# Design review: a nanobody against UPF0102 protein BN685_00032

The starting design was a 123-residue nanobody (VHH) that lay with its CDR3 along a strand of the target, UPF0102 protein BN685_00032 from Eubacteriales. Every structure and binding outcome here was computed rather than measured.

Target sequence: MINQRQELGKEGEDFATNYLQKLGYEIIDRNFECKQGEIDIIAKDKNEYVFIEVKTRQNFHYGMPCEAVDERKQKHIWNATRYYIYSHKLEDQYIRIDVIEIYKRKNRFYLHHIKQIK

Starting nanobody: QVQLVESGGGLAKPGGSLRLSCVATGTDLRFHDMGWYRQAPGKDRELVAEITRDGDIDYADSVKGRFTISRDDAKNAVYLQMSDLKSEDTAVYYCNIAKDADEDDPNLFVTYWGQGTRVTVSS

The two are predicted to dock like this:
Amino acid sequence: MINQRQELGKEGEDFATNYLQKLGYEIIDRNFECKQGEIDIIAKDKNEYVFIEVKTRQNFHYGMPCEAVDERKQKHIWNATRYYIYSHKLEDQYIRIDVIEIYKRKNRFYLHHIKQIK
Amino acid sequence: QVQLVESGGGLAKPGGSLRLSCVATGTDLRFHDMGWYRQAPGKDRELVAEITRDGDIDYADSVKGRFTISRDDAKNAVYLQMSDLKSEDTAVYYCNIAKDADEDDPNLFVTYWGQGTRVTVSS
């Protein structure tokens, strides 16, 4: 049985995917994991491969962080990204790392897309 | 591209007043919900005031009766008039808008945020 936190996180990733598709991104993969880390969504925005962390916050009272990802999490995302690039032979491609934050308030979902965190 | 620029922050004394402004480009504010949030040192960002596209206004209990949110659709701007300022109002104030994501997801909104303007209330 899925609890509310898991259901919110699943809904959040689905909303992020749909949002990216409506923007014209091609969704390549979701929930990629390797020894170096994990990546929630891998997509292509025109000529750029975009590696996306989705942060879903349950029971937001008024907190929505300005900083998208702390430095340690950024290192893990970069390491997983480098592994993905190597294993899929994308070394000559343009890449970008984004964060999508999602929170729920009054039965509505609010999405904040933070492009190119590095 | 949607951009929001806050201004009007600064230093104030208890009991004083400040007026914050937020000007948007790249979107028409008439069709969106707008709000002011604040983040004090060491705290989560919190809602201060919200004005919906339909004109409904909501305030955090801590500011009700002291702060007034308003919008000027001709200038594509939203304002926060702050009166009777207290030390606990010290924070970085952020303006946001919430746009409909699309017709297929009526409960999903895409938000845009400004860089913030600092308000300091001290004697």

Residues are numbered sequentially along each chain, not by an antibody scheme. The binder's Asn107, Phe109 and Thr111 formed backbone hydrogen bonds with the target's strand residues Phe109 and Leu111, much as neighbouring strands pair in a sheet. The binder's Ala98, Phe109 and Thr111 rested on the target's Tyr110, while its Leu108 and Val110 met the target's helix residues Phe15 and Tyr19, respectively.

Salt bridges linked the binder's Asp33, Glu50, Asp58 and Asp104 to the target's Arg108, Arg105, Lys106 and Lys22, in that order. From the framework, Arg45 and Trp113 touched the target's Met64 and His112.

Each mutant was made from the reference, the best design up to that point, and compared with it. All replacements were in the binder.

## 1. D102N + N107Y + F109H

I'd call D102N + N107Y + F109H a predicted loser for binding the target, and the starting design remained the reference. In CDR3, Asp102 had rested against the target's Lys22, whereas the uncharged Asn only grazed it and Asn18. The binder's Tyr107 and His109 kept their backbone bonds, and His109 still lay against the target's Arg108 and Tyr110. Losing a negative charge near lysine may have hurt, as may the more polar ring at 109, but the effects could not be separated.

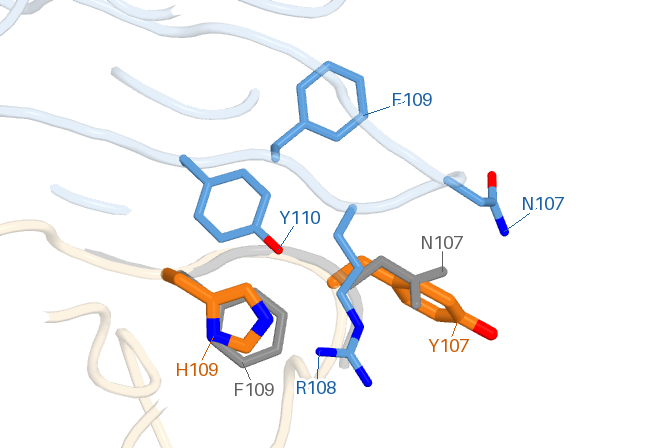
F109H and N107Y are shown with the target's Asn107, Arg108, Phe109 and Tyr110, with old side chains in gray, new ones in orange and target residues in blue. Each close-up shows one of several predicted models, with close polar atoms joined by dashes; the text counts only contacts that most of the models share.

## 2. E50D + N107W + V110Y

Versus the reference, the E50D + N107W + V110Y mutant was predicted to be the weaker binder, and it was dropped. It could not be placed reliably on the target, so its contacts were unknown. Shortening Glu50 in CDR2 might have strained the salt bridge to the target's Arg105. Large aromatics might also have crowded CDR3, where Asn107 had paired with the target's strand and Val110 had met its Tyr19.

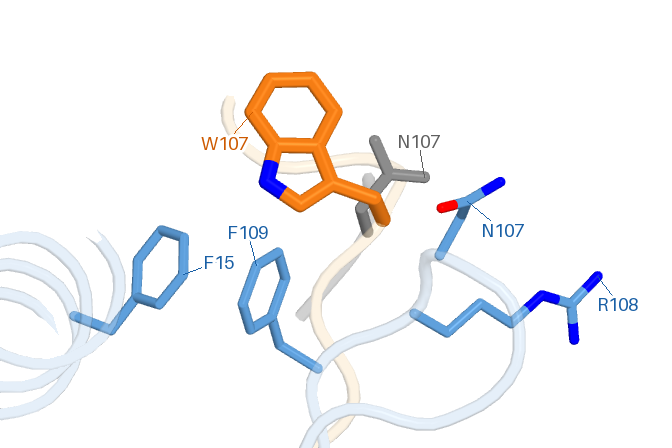
N107W is shown with the target's Phe15, Asn107, Arg108 and Phe109.

## 3. A101L

The A101L mutant's predicted affinity for the target increased, making it the new reference. Ala101 in CDR3 had made no consistent contact, but Leu reached the target's helix residues Phe15, Tyr19 and Lys22. Aromatic rings and the hydrocarbon stem of a lysine suit a nonpolar partner, so the longer side chain probably covered surface that Ala had left exposed. In the framework, Tyr37 and Asp44 also gained contact with the target's loop residues Phe60 and His61, respectively.

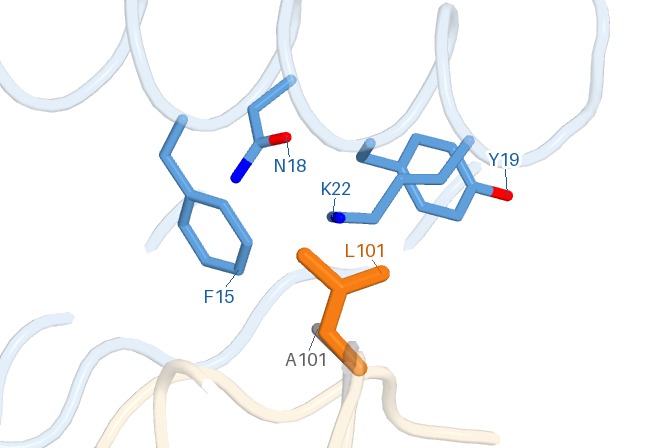
A101L is shown with the target's Phe15, Asn18, Tyr19 and Lys22.

## 4. N107I + F109W + V110G

Owing to N107I + F109W + V110G, the complex was predicted to weaken greatly, and the reference stood. No dependable binding position emerged. All the replacements fell in the stretch of CDR3 that paired with the target's strand. Gly removed the side chain that had met the target's Tyr19 and would have loosened the backbone, while Trp added bulk beside the target's Arg108 and Tyr110. Ile displaced an Asn that by then also leaned on that arginine. Any of these could have contributed.

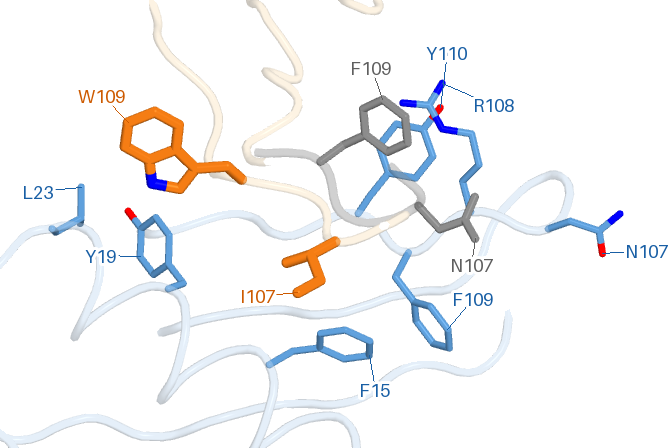
F109W and N107I are shown with the target's Phe15, Tyr19, Leu23 and Asn107 through Tyr110.

## 5. F109M

I'd call F109M a predicted winner for binding the target, and it joined Leu101 in the reference. Like the Phe before it, the binder's Met109 lay against the target's Arg108 and Tyr110 and kept the backbone bonds to its Phe109 and Leu111. The only new feature was a potentially repulsive approach of Arg53 in CDR2 to the target's Arg108, so the contacts did not explain the gain. A flexible nonpolar chain may simply have fitted better than a rigid ring.

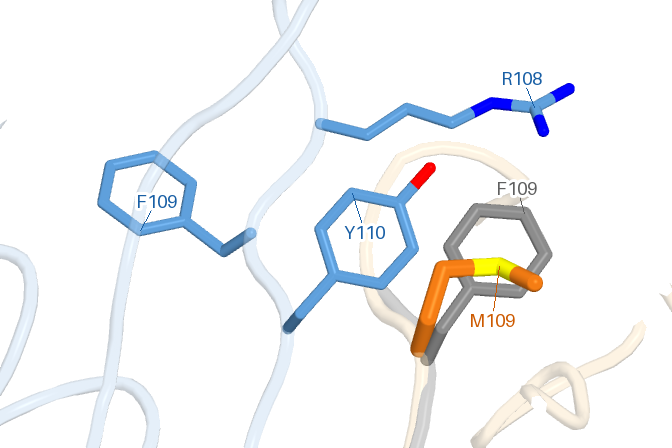
F109M is shown with the target's Arg108, Phe109 and Tyr110.

## 6. N107T

Versus the reference, the N107T mutant was predicted to be about as good a binder, and it was not adopted. Thr kept the backbone bond to the target's Phe109 but gave up the contact Asn had made with its Arg108. That contact apparently mattered little, and the backbone bond did not require Asn.

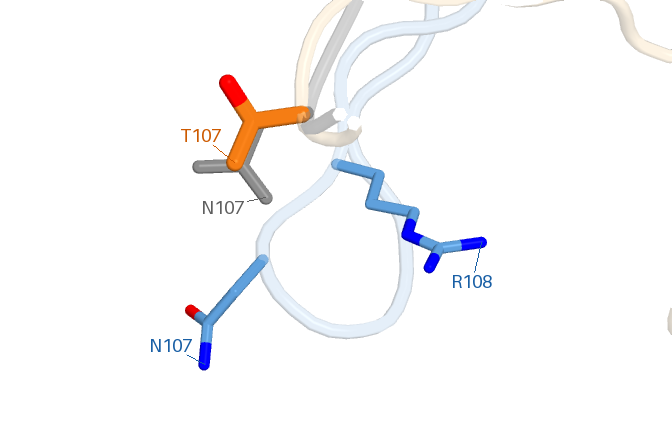
N107T is shown with the target's Asn107 and Arg108.

## 7. P106D

The P106D mutant's predicted affinity was roughly maintained, so Pro stayed in the reference. At this CDR3 position, both Pro and Asp hydrogen-bonded through the backbone to the target's Arg108. Although an acid would seem a natural partner for arginine, no salt bridge formed in this model, and the binder's Asn107 lost its contact with that arginine.

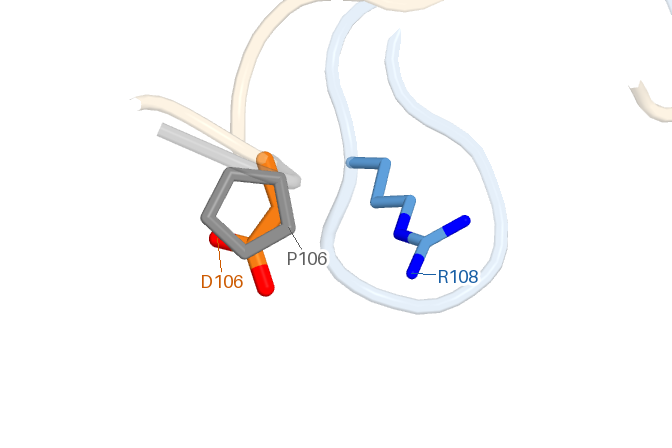
P106D is shown with the target's Arg108.

## 8. D33P + V110A + T111I

Owing to D33P + V110A + T111I, the modelled complex weakened sharply, and the mutant was discarded. Its placement was too uncertain to read contacts from. Pro in CDR1 removed the charge that had paired with the target's Arg108, and Ala offered less surface to its Tyr19. Ile lacked the hydroxyl of the binder's Thr111, which had hydrogen-bonded to the backbone of the target's Leu111. Each was a plausible loss, but none was tested alone.

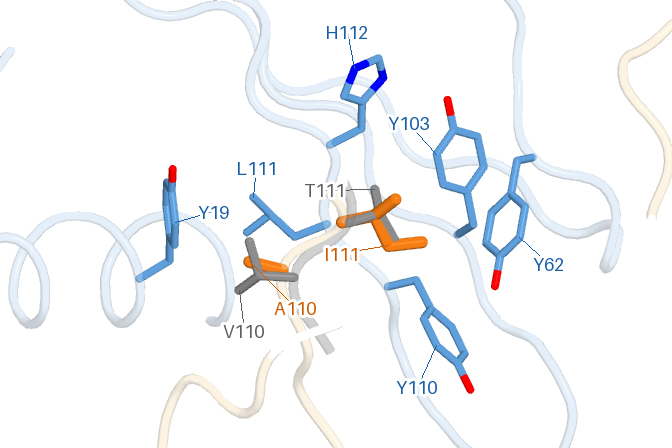
T111I and V110A are shown with the target's Tyr19, Tyr62, Tyr103, Tyr110, Leu111 and His112.

## 9. D58E

I'd call D58E neutral for predicted binding, and it was not carried forward. Asp58 in CDR2 had formed a salt bridge with the target's Lys106, and the longer Glu reached Arg105 as well. The extra pairing may have added little because the binder's Glu50 already engaged that arginine, and because ion pairs at a surface compete with water.

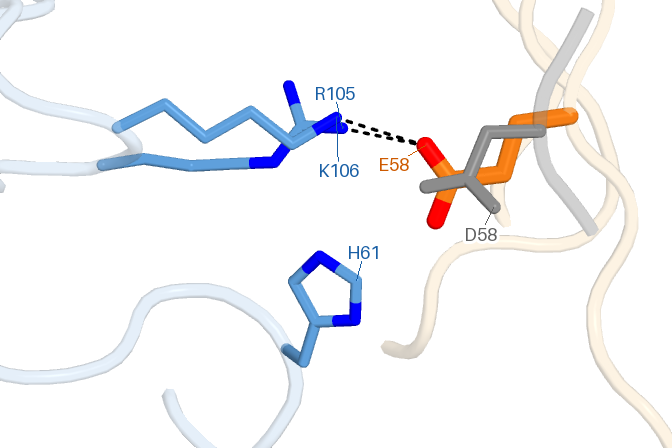
D58E is shown with the target's His61, Arg105 and Lys106.

## 10. F31L + P106D + N107T

Versus the reference, the F31L + P106D + N107T mutant was expected to bind about equally well, and the reference was unchanged. Neither Phe nor Leu at position 31 in CDR1 touched the target consistently. This time the binder's Asp106 added a salt bridge to its backbone bond with the target's Arg108, while Thr107 again kept the strand pairing but lost contact with that arginine. As with D58E, a new salt bridge came without a clear net gain.

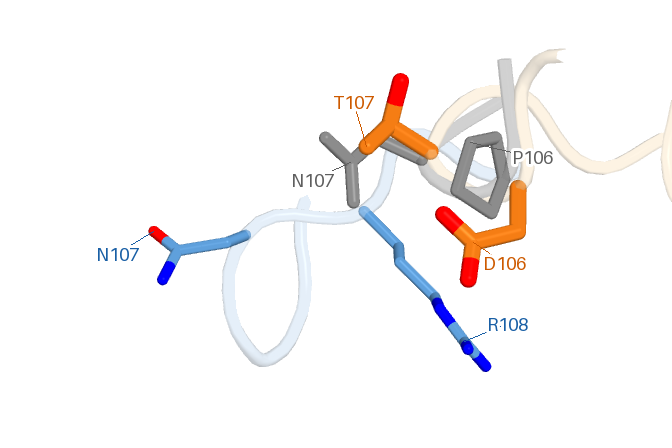
N107T and P106D are shown with the target's Asn107 and Arg108.

## 11. A98S

The A98S mutant's predicted affinity decreased, and Ala was retained. Both residues at this CDR3 position lay against the target's Tyr110, although in the mutant the framework's Tyr37 lost contact with the target's Phe60. A hydroxyl is costly to shield from water unless it finds a hydrogen-bond partner, which may be why a plain methyl group suited the tyrosine ring better.

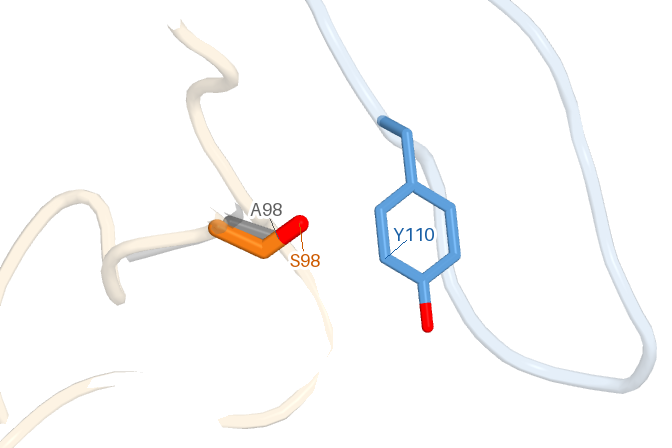
A98S is shown with the target's Tyr110.

## 12. E50K + P106L + L108V

Owing to E50K + P106L + L108V, the complex was predicted to become much weaker, and none of these replacements was kept. Lys50 put a positive charge beside the target's Arg105, where Glu had formed a salt bridge. The binder's Leu106 lost the backbone bond to the target's Arg108 and only brushed it. The shorter Val108 still reached the target's Phe15 but no longer its Phe109.

Elsewhere, the binder's Asp33, Tyr37 and Leu101 lost their respective contacts with the target's Arg108, Phe60 and Phe15. The charge reversal was an obvious suspect, but the damage was too widespread to pin on one replacement.

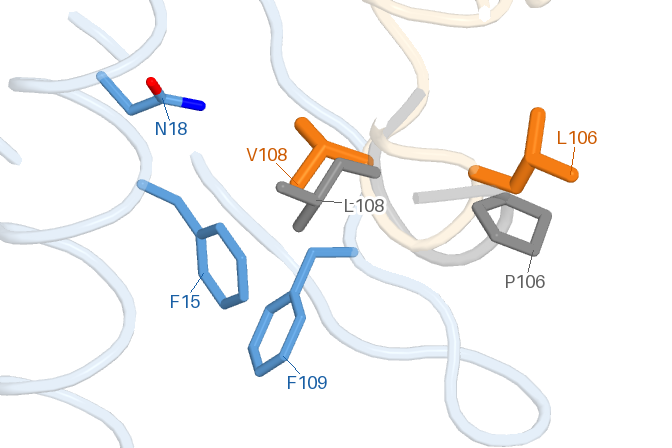
L108V and P106L are shown with the target's Phe15, Asn18 and Phe109.

## 13. L101R

I'd call L101R a heavy loser for predicted binding, and Leu stayed in place. Where Leu had nestled against the target's Phe15, Tyr19 and Lys22, Arg made only a glancing contact with its Leu23. A positive side chain was probably a poor match for a largely nonpolar patch bordered by lysine. Together with A101L, this suggested that hydrophobic bulk mattered here, rather than length alone.

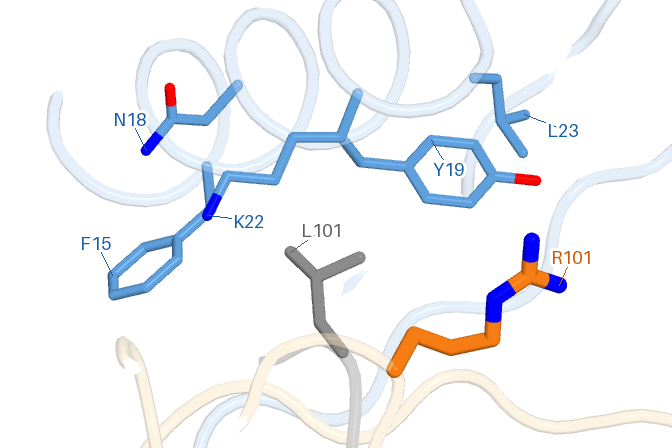
L101R is shown with the target's Phe15, Asn18, Tyr19, Lys22 and Leu23.

## 14. D100P + P106D + N107L

Versus the reference, the D100P + P106D + N107L mutant was predicted to be the stronger binder, and it became the reference with all these replacements. The binder's Leu107 kept its backbone bond and traded Asn's contact with the target's Arg108 for nonpolar contacts with the target's Phe15 and Phe109. Asp106 kept its own backbone bond to that arginine, lay against it and formed a salt bridge. The binder's Leu108 gained the target's Leu111, while Leu101 lost Phe15.

Pro100, like the Asp it replaced, had no lasting target contact, though it may have stiffened CDR3. Since P106D alone had been neutral, Leu107 was an appealing explanation, but neither it nor Pro100 was tested separately.

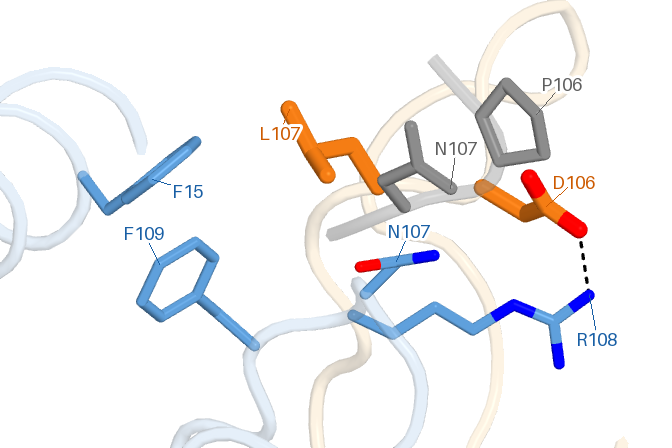
N107L and P106D are shown with the target's Phe15, Asn107, Arg108 and Phe109.

## 15. D102E

The D102E mutant's predicted affinity was essentially maintained, and Asp was kept. In the reference, the binder's Asp102 both rested against the target's Lys22 and formed a salt bridge with it. Glu preserved the bridge without the close packing, suggesting that either acid could serve here.

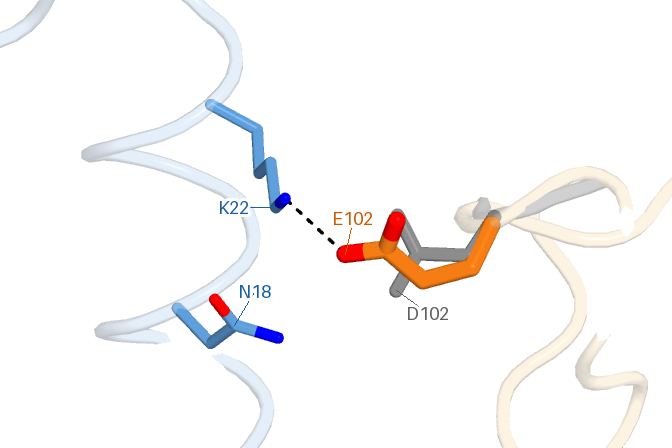
D102E is shown with the target's Asn18 and Lys22.

## 16. L108G

Owing to L108G, the modelled complex weakened, and the reference stood. The binder's Leu108 had sat against the target's Phe15, Phe109 and Leu111, bridging helix and strand, whereas Gly only skimmed the phenylalanines. The binder's Leu107 also lost its side-chain contact with the target's Phe109. Leu101 regained Phe15, but that apparently could not offset an emptied hydrophobic site and a more flexible backbone.

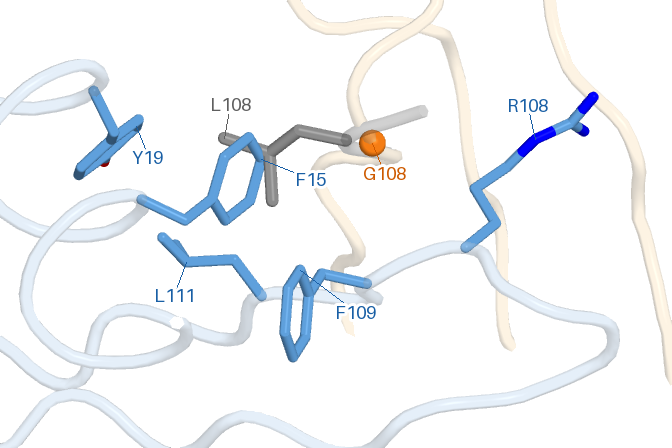
L108G is shown with the target's Phe15, Tyr19, Arg108, Phe109 and Leu111.

## 17. A98R

I'd call A98R a predicted loser for binding the target, and it was not adopted. Arg still lay against the target's Tyr110, as Ala had, while the binder's Asp102 lost its close packing with the target's Lys22. These small shifts did not clearly explain the loss. Since Ser had also fared worse than Ala, the position probably preferred a small, nonpolar side chain.

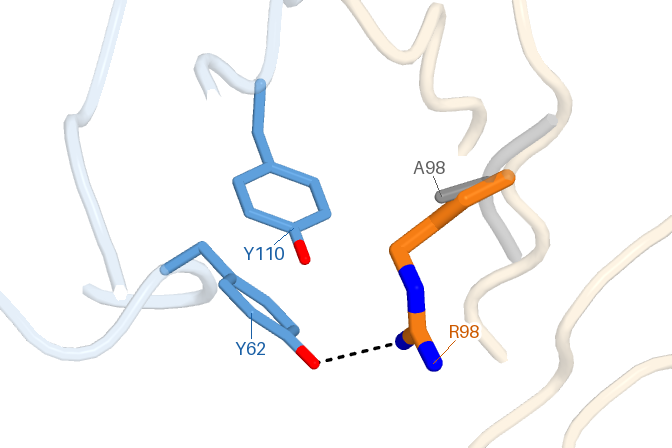
A98R is shown with the target's Tyr62 and Tyr110.

## The final design

The best design overall was mutant 14, carrying D100P + A101L + P106D + N107L + F109M relative to the start, all in CDR3. It was predicted to bind far better than the starting nanobody, although confidence in its modelled interface was only moderate.

Final nanobody: QVQLVESGGGLAKPGGSLRLSCVATGTDLRFHDMGWYRQAPGKDRELVAEITRDGDIDYADSVKGRFTISRDDAKNAVYLQMSDLKSEDTAVYYCNIAKPLDEDDDLLMVTYWGQGTRVTVSS

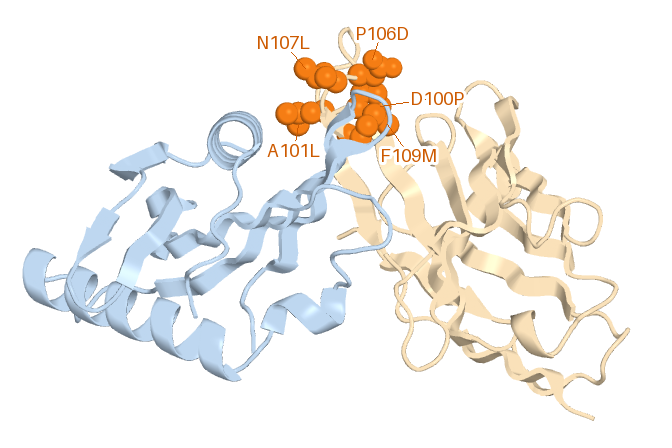
The whole final complex is shown with the target in pale blue, the binder in pale orange and the side chains that differ from the start as orange spheres.

## What this target wants from a binder

The predictions favored a CDR3 that paired, through positions 107, 109 and 111, with the backbone of the target's Phe109 and Leu111, and that covered the neighbouring hydrophobic surface. Leu at binder positions 101 and 108 had the most direct support, the first against the target's Tyr19 and Lys22 and the second against its Phe15, Phe109 and Leu111. The binder's Leu107 extended that cover, though it arrived with other replacements. Beside the target's Tyr110, the predictions preferred Ala at binder position 98 and Met over Phe at 109. The binder's Val110 and Thr111 looked worth preserving, but were changed only in combination.

Acids at binder positions 33, 50, 58, 102 and 106 faced the target's Arg108, Arg105, Lys106 and Lys22. Asp and Glu were about equivalent at 58 and 102, and an added salt bridge did not by itself promise better predicted binding.

The predictions argued against Arg at binder position 101, Ser or Arg at 98, and Gly at 108. Less certainly, because the evidence came from combined replacements, they also disfavored removing or reversing the binder's acidic charges and introducing bulky aromatics along the paired stretch of CDR3.